Antibody Fv variants against a DUF4440 domain-containing protein

The target, a DUF4440 domain-containing protein from Gammaproteobacteria: MTDLLQHLRTLEAELHHPGVACSGERLAQLLHPQFHEVGRSGRRYDRDTVIAHLAQARGPTALAAQDYVLQALGPDCALLCYQSLHREGDGTQTALRASIWRRTPQGWQLFYHQGTAVPR

The starting Fv: VH: QVQLVQSGAEVKKPGSSVKVSCKASGGDFRSAPIGWVRQAPGQGLEWMGVIVPAYGRTDYPQRFQGRVTITADESTATAYMELRSLRSDDTAVYYCAREDFDDDDIHLRGYWGQGTLVTVSS VL: DIQMTQSPSSLSASVGDRVTITCRASDMIKILLNWYQHKPGEAPKLLIYSADVLDTGVPSRFSGSGSGTDFTLTINNLQPEDFATYYCQQFYTLTRSFGGGTKVEIK

The predicted pose of the binder on its target:
């Protein structure tokens, strides 16, 4: 569990907290073919929309993540939950996040992500 | 609050170059893309290109490739757009815009500078 | 580069009218499209982002719709302050192409 937790945290950070290296090709490796997500606004996004958008992220963000909890749902499926904090203007926006990761022949791939905004 | 303040109006001769500055305050200058847009008299808005300051990465539309250079100076939180080999049809108001990128809710909202008039005349 | 074709190029309408402006992309852009209002002497103002979401402070008489390649901006109950030129912009690629604009004249 600790090794898988660290592995999936690393992959999650690569996908949802883009920094220097998350290319469109890398996103395609990490996102399951059936991936979709729900943003903090409640809007749904499909895989290709997310790839097109995230591939444009080319620098550090003012977002931090903490309180990671992993639950194995089977040998090839895990639920990763955490809290994210995003600086915006003079305040901090908090969201609770859930990611479902699946192990495939291509490696661990993100199958689903949801962010839920926490009221200030 | 993010604010963008551009350099003042310029009058240029054909064949010369112009470099317009865009100073940002507020927000994180390093990570936010800074785009450039122009509007010639009687014309629509035209995208000229973008820089992401943290990595110096730029992207230009094909019609401006080779004529435009966009740069950024992190120490002064200032982006620059240089347009070379000026022609009379480059007379326009030039805007910078800082893009408010969100990695999880897909949108592109931005903050715009006040605009800089560049007049190219002989 | 993705080309954005906007129509009509101009229109005249009376206060209270409903006007509709269309924008077509040369390639699939999903929902990654903005609508701007631009008045002389001012910077462009974002009205609608991601095809159909009103930006903060934008009156509810504005609405957007569409996905894929075909998009619509609708202004209901046209007001005198809505005299402006309207632009769509795709942000599916880093080359953030604009449509040619639609000048809305109140009359």
């Amino acid at each position: 569990m600790t090794d898988l937790l660290q592995h999936l945290r690393t992959l999650e950070a690569e996908l949802h907290h883009p920094g220097v290296a998350c290319s469109g090709e890398r996103l395609a490796q990490l996102l399951h073919p059936q991936f979709h997500e729900v943003g903090r606004s409640g809007r749904r996004y499909d895989r290709d929309t997310v790839i097109a958008h995230l591939a444009q992220a080319r620098g550090p963000t003012a977002l931090a993540a903490q309180d990671y909890v992993l639950q194995a749902l089977g040998p090839d499926c895990a639920l990763l939950c955490y809290q994210s904090l995003h600086r915006e203007g003079d305040g901090t926006q908090t969201a609770l996040r859930a990611s479902i990761w699946r192990r495939t022949p291509q490696g661990w791939q993100l199958f689903y992500h949801q962010g839920t905004a926490v009221p200030r | 609050q993010v604010q963008l303040v551009q350099s003042g109006a310029e009058v240029k001769k054909p064949g010369s170059s112009v470099k317009v500055s865009c100073k940002a305050s507020g927000g994180d200058f390093r990570s936010a893309p800074i785009g450039w847009v122009r509007q010639a008299p009687g014309q629509g808005l035209e995208w000229m290109g973008v820089i992401v300051p943290a990595y110096g990465r730029t992207d230009y539309p094909q019609r401006f490739q080779g004529r435009v250079t966009i740069t950024a100076d992190e120490s002064t939180a200032t982006a620059y757009m240089e347009l070379r080999s000026l022609r009379s049809d480059d007379t326009a108001v030039y805007y910078c815009a800082r893009e408010d990128f969100d990695d999880d809710d897909i949108h592109l909202r931005g903050y715009w500078g006040q605009g800089t008039l560049v007049t190219v005349s002989s | 580069d993705i080309q954005m074709t906007q129509s009509p190029s101009s229109l005249s309408a009376s206060v209270g009218d409903r006007v509709t402006i269309t924008c077509r992309a040369s390639d699939m852009i999903k929902i990654l499209l903005n609508w701007y209002q631009h008045k002389p002497g001012e910077a462009p103002k974002l009205l609608i982002y991601s095809a159909d979401v009103l930006d903060t402070g934008v009156p509810s008489r504005f609405s957007g719709s569409g996905s894929g390649t075909d998009f619509t901006l609708t202004i209901n109950n046209l007001q005198p302050e809505d005299f402006a030129t309207y632009y769509c912009q795709q942000f599916y690629t880093l080359t953030r192409s604009f449509g040619g604009g639609t000048k809305v004249e109140i009359k």

The site spanned the target's R40–S41 loop, the strand carrying R43 and Y45, the helix around H53 and the following R58–P60 loop. Heavy-chain CDR-H3 lay at its centre, with acidic side chains facing target R40 and R97, while CDR-H2 and the light chain flanked it. None of these antibodies was made or assayed, so all structures and outcomes are predictions. Numbering is sequential along each chain, and residues without a chain label belong to the target. The reference is the best design so far, initially the starting Fv.

1. The variant with heavy-chain Y55L and light-chain R96Q was predicted to bind more weakly than the reference. The tyrosine had covered V20 and R58 through P60, whereas leucine reached only A57. The glutamine lost the arginine's hydrogen bond to Q56, and a salt bridge from light-chain K30 to D46 also disappeared. Either shorter side chain could have been responsible.

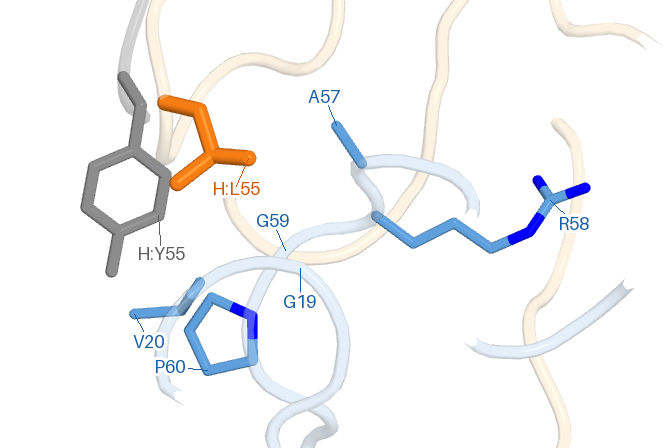
Heavy-chain Y55L near target V20 and A57–P60, with the old side chain gray, the new one orange and target residues blue. Only one of the repeated predictions is pictured each time, with dashes for its possible hydrogen bonds; the discussion ignores those that don't recur across predictions.

2. The computed effect of heavy-chain D105E and I106V on binding was an improvement. Glutamate gave up the salt bridge to R40 but kept the hydrogen bonds to the R40–S41 backbone and to S41 and Y45, and its own backbone gained one to H53. Valine lost V50 while still resting against Y45, T49 and H53. The pair perhaps seated the loop better, and this variant became the reference.

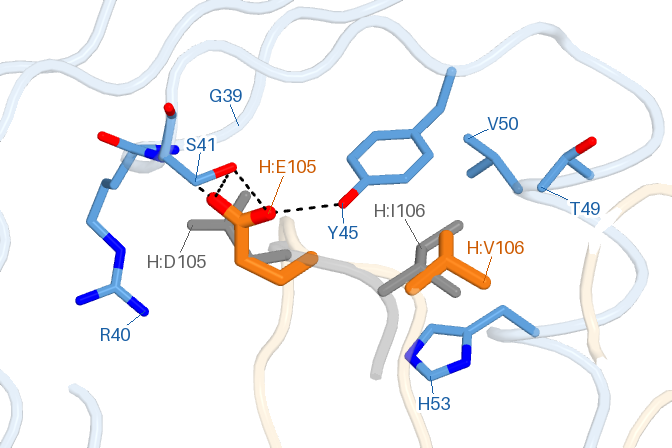
Heavy-chain D105E and I106V among target R40, S41, Y45, T49 and H53.

3. The variant with heavy-chain R57Y and V106E was modelled as a far weaker binder than the reference. The arginine had lain against A57, and the valine against Y45, T49 and H53. No reliable pose emerged, so the new contacts were unknown. Burying a carboxylate in the valine's place was a plausible cause, though the tyrosine could not be cleared.

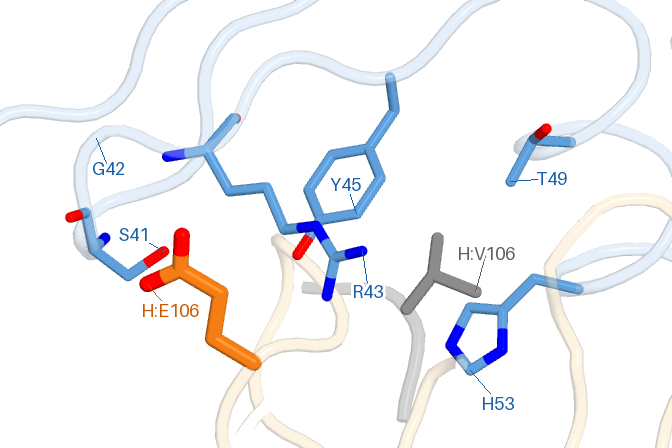
Heavy-chain V106E near target Y45, T49 and H53, with the variant laid onto the earlier design's pose.

4. With heavy-chain D100Y and D104H introduced, the predicted verdict was improved binding. Tyrosine touched and hydrogen-bonded to E88, which the aspartate had not steadily engaged. Histidine traded salt bridges with R40 and R97 for hydrogen bonds to H16 and E37, and nestled against H16, R97 and H113. A polar ring may have suited this mixed-charge patch better than an acid. Both swaps entered the reference.

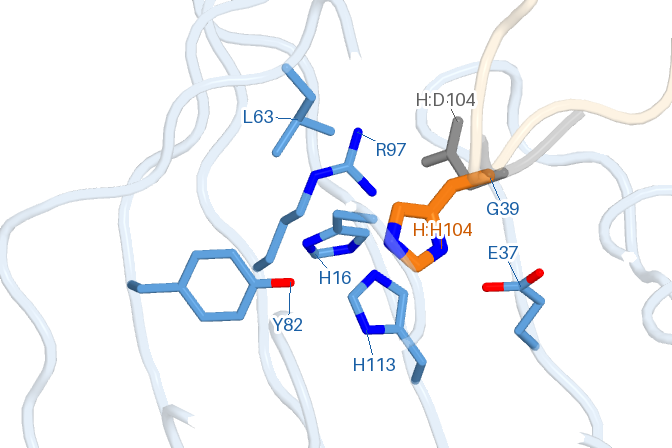
Heavy-chain D104H among target H16, E37, R97 and H113.

5. The expected outcome of heavy-chain V52I and D103Y was no real change in binding. Isoleucine met R58 just as valine had. Tyrosine kept the aspartate's contacts with H16 and T61, spread onto P18, L54 and L63, and hydrogen-bonded to the A62 backbone. The contacts did not explain why this broader coverage brought no gain, and neither swap was kept.

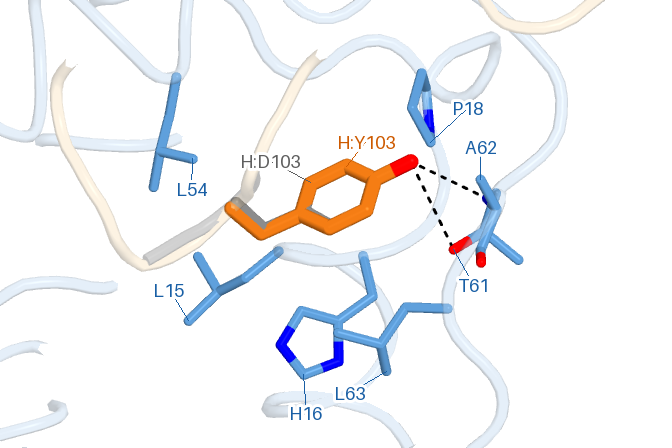
Heavy-chain D103Y beside target H16, P18, L54 and T61–L63.

6. The variant with heavy-chain H104D, E105D and V106P was predicted to bind far more weakly than the reference. The aspartate replacing histidine paired with R97 but lost H16, E37 and H113. The other aspartate still held the R40–S41 loop, though the backbone bond to H53 was gone. Proline, which has no amide hydrogen, lost the backbone bond to Y45 and the contact with T49. The damage was probably cumulative.

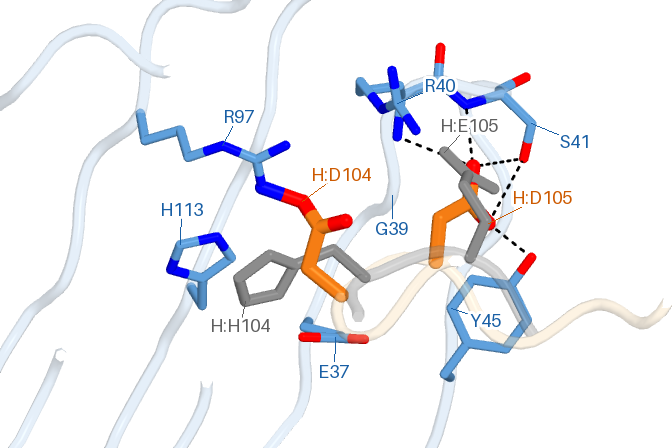
Heavy-chain E105D and H104D near target E37, R40, S41, Y45 and R97.

7. The modelled effect of heavy-chain H104D and V106F on binding was a large reduction. Aspartate formed salt bridges with R40 and R97 in place of the histidine's contacts. Phenylalanine kept the valine's partners and added V50, but neighbouring heavy-chain E105 lost its backbone bond to H53. The bulky ring may have shifted the loop, compounding the loss of histidine.

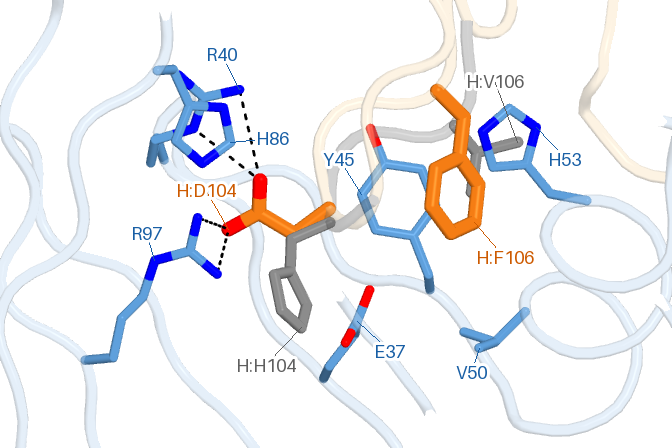
Heavy-chain H104D and V106F near target R40, Y45, V50, H53 and R97.

8. The variant with light-chain I31S and L32F was computed to be a far weaker binder than the reference. Serine hydrogen-bonded to R43 but gave up the isoleucine's packing against Y45 and T49. Phenylalanine pressed on T49, A52 and H53, where leucine had only grazed the helix, while heavy-chain V106 lost T49. Lost nonpolar cover and crowding at the helix were both plausible causes.

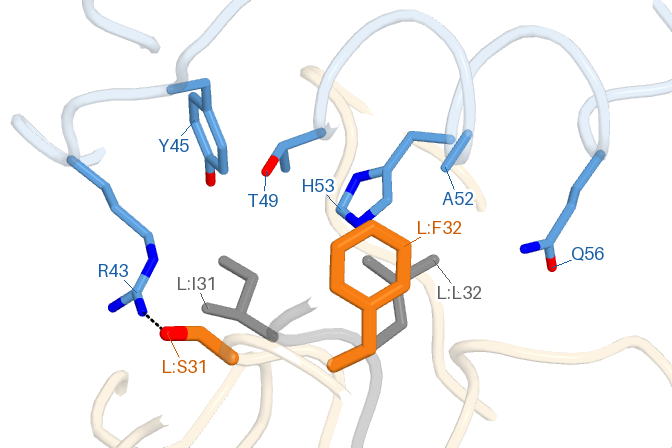
Light-chain L32F and I31S beside target R43, Y45, T49, A52 and H53.

9. With heavy-chain D103Y and H104D and light-chain L94F introduced, the predicted verdict was impaired binding. Phenylalanine settled against Q56 and R58, which leucine had only brushed. Aspartate again paired with R40 and R97. The tyrosine lay differently than in variant 5, leaving T61 for L15, R97 and H113, which suggested that it had drifted toward space vacated by the histidine.

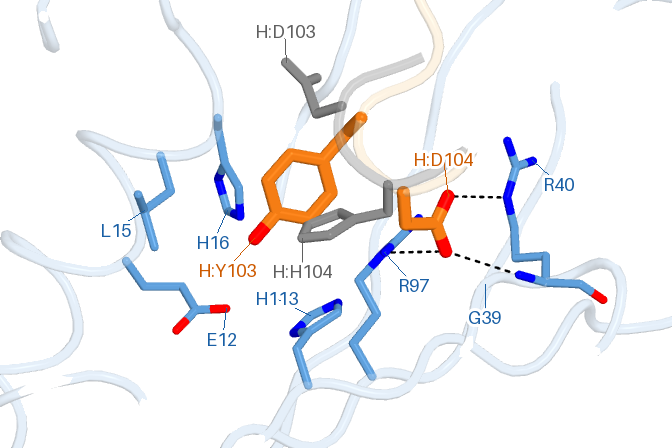
Heavy-chain H104D and D103Y near target L15, H16, R40, R97 and H113.

10. The expected outcome of heavy-chain Y100H and D103Y with light-chain L94F was a gain in binding. The new histidine scarcely reached E88, so the earlier hydrogen bond there appeared dispensable. With heavy-chain H104 in place, the new tyrosine covered H16, P18, L54, T61, L63 and H86 and bonded to the A62 backbone. Phenylalanine lay against R58. Added aromatic packing probably helped, although variant 5 cautioned against crediting the tyrosine alone. All three swaps entered the reference.

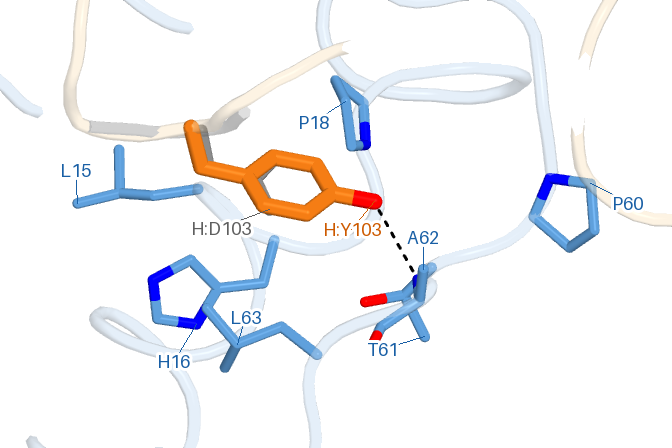
Heavy-chain D103Y against target H16, P18 and T61–L63.

11. The variant with heavy-chain F101Y and light-chain Y49A and F94G was predicted to bind more weakly than the reference. The new tyrosine hydrogen-bonded to the H53 backbone but lost L54. Glycine replaced ring packing on R58 with a backbone hydrogen bond, and the framework alanine, like the tyrosine before it, hardly met R43. The new polar bonds apparently did not repay the lost packing.

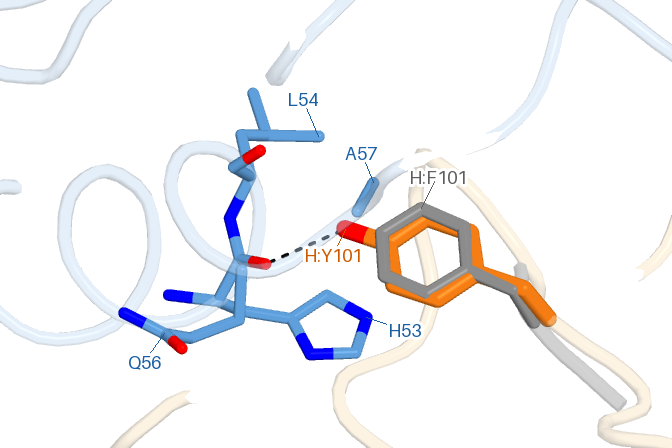
Heavy-chain F101Y beside target H53, L54 and A57.

12. The computed effect of heavy-chain Y103S and H104Q on binding was a large reduction. Of the tyrosine's broad footprint, serine retained only H16. Glutamine hydrogen-bonded to H16 and R97 but lost E37 and H113. Removing both adjacent rings probably left this part of the site poorly filled.

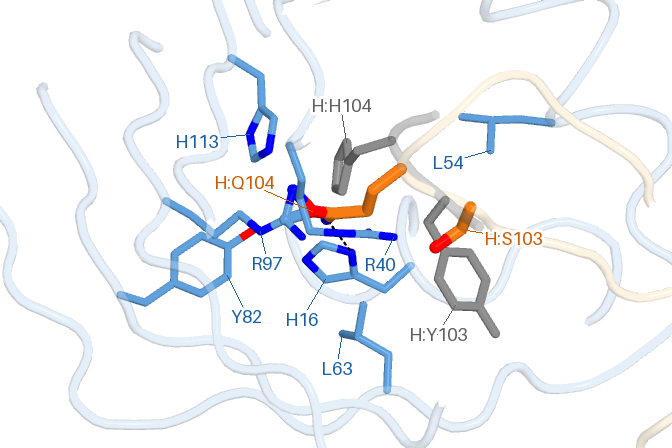
Heavy-chain H104Q and Y103S near target H16, L54, L63, R97 and H113.

13. The variant with heavy-chain V52D, F101Q and E105S was modelled as a far weaker binder than the reference. Aspartate stayed against R58 and added a hydrogen bond to the G59 backbone, while glutamine lost the phenylalanine's contact with L54. Serine, apparently too short, lost the glutamate's whole hydrogen-bond network, and heavy-chain D102 and H104 lost their bonds to H53 and H16. That unravelling seemed the likeliest cause.

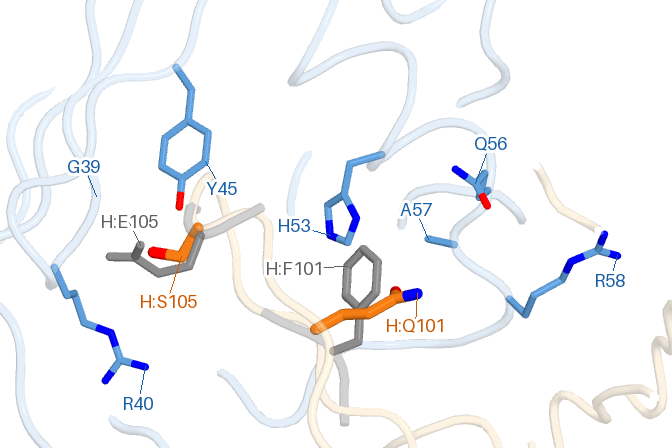
Heavy-chain E105S and F101Q near target R40, Y45, H53 and A57.

14. With heavy-chain H104D and light-chain L32F introduced, the predicted verdict was impaired binding. Aspartate again exchanged H16, E37 and H113 for salt bridges with R40 and R97. Phenylalanine added T49 to the leucine's A52 and H53, but heavy-chain V106 and light-chain I31 both lost T49, as though the ring had displaced them. The reference stood.

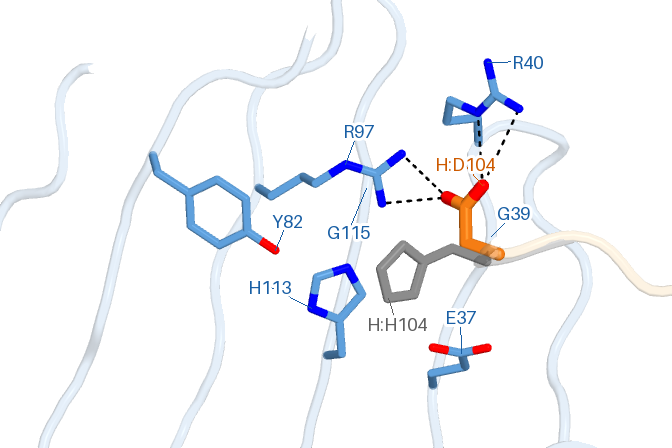
Heavy-chain H104D near target E37, R40, R97 and H113.

Variant 10 was the best design overall, with a confidently modelled interface and far stronger predicted binding than the start. It carried heavy-chain D100H, D103Y, D104H, D105E and I106V, and light-chain L94F.

Its sequence: VH: QVQLVQSGAEVKKPGSSVKVSCKASGGDFRSAPIGWVRQAPGQGLEWMGVIVPAYGRTDYPQRFQGRVTITADESTATAYMELRSLRSDDTAVYYCAREHFDYHEVHLRGYWGQGTLVTVSS VL: DIQMTQSPSSLSASVGDRVTITCRASDMIKILLNWYQHKPGEAPKLLIYSADVLDTGVPSRFSGSGSGTDFTLTINNLQPEDFATYYCQQFYTFTRSFGGGTKVEIK

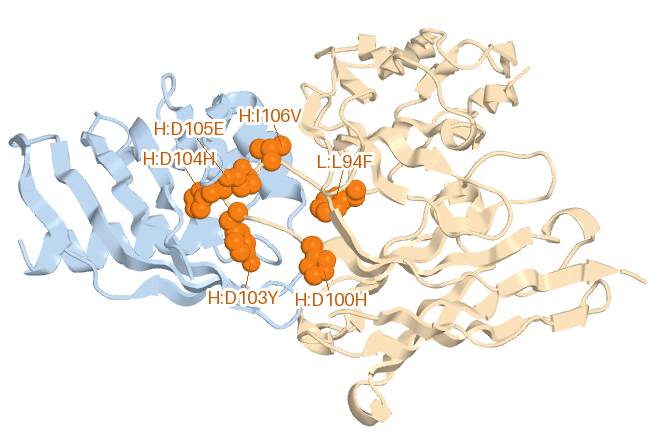
The final complex, with the target pale blue, the binder pale orange and side chains that differ from the start as orange spheres.

No swap was tried alone, so the lessons rested on combinations. The predictions favored an interface centred on heavy-chain CDR-H3. They preferred heavy-chain F101 against H53, L54 and A57, beside heavy-chain D102, which paired with R40 and was never varied. They favored a large aromatic at heavy-chain 103 across P18, L54 and L63, and histidine at heavy-chain 104 between H16, E37 and R97. Glutamate suited heavy-chain 105, where it gripped the R40–S41 backbone and Y45, and a compact aliphatic residue suited heavy-chain 106, against Y45 and H53. At the edges, the predictions favored heavy-chain Y55 and light-chain F94 on the R58–P60 loop, light-chain R96 at Q56, and aliphatic light-chain I31 and L32 along the helix.

They disfavored returning heavy-chain 104 to aspartate, since every variant that did so fared worse despite a salt bridge to R97. Also best avoided were serine at heavy-chain 103 or 105, an acid, proline or bulky ring at heavy-chain 106, phenylalanine at light-chain 32, and small polar side chains in place of nonpolar packing.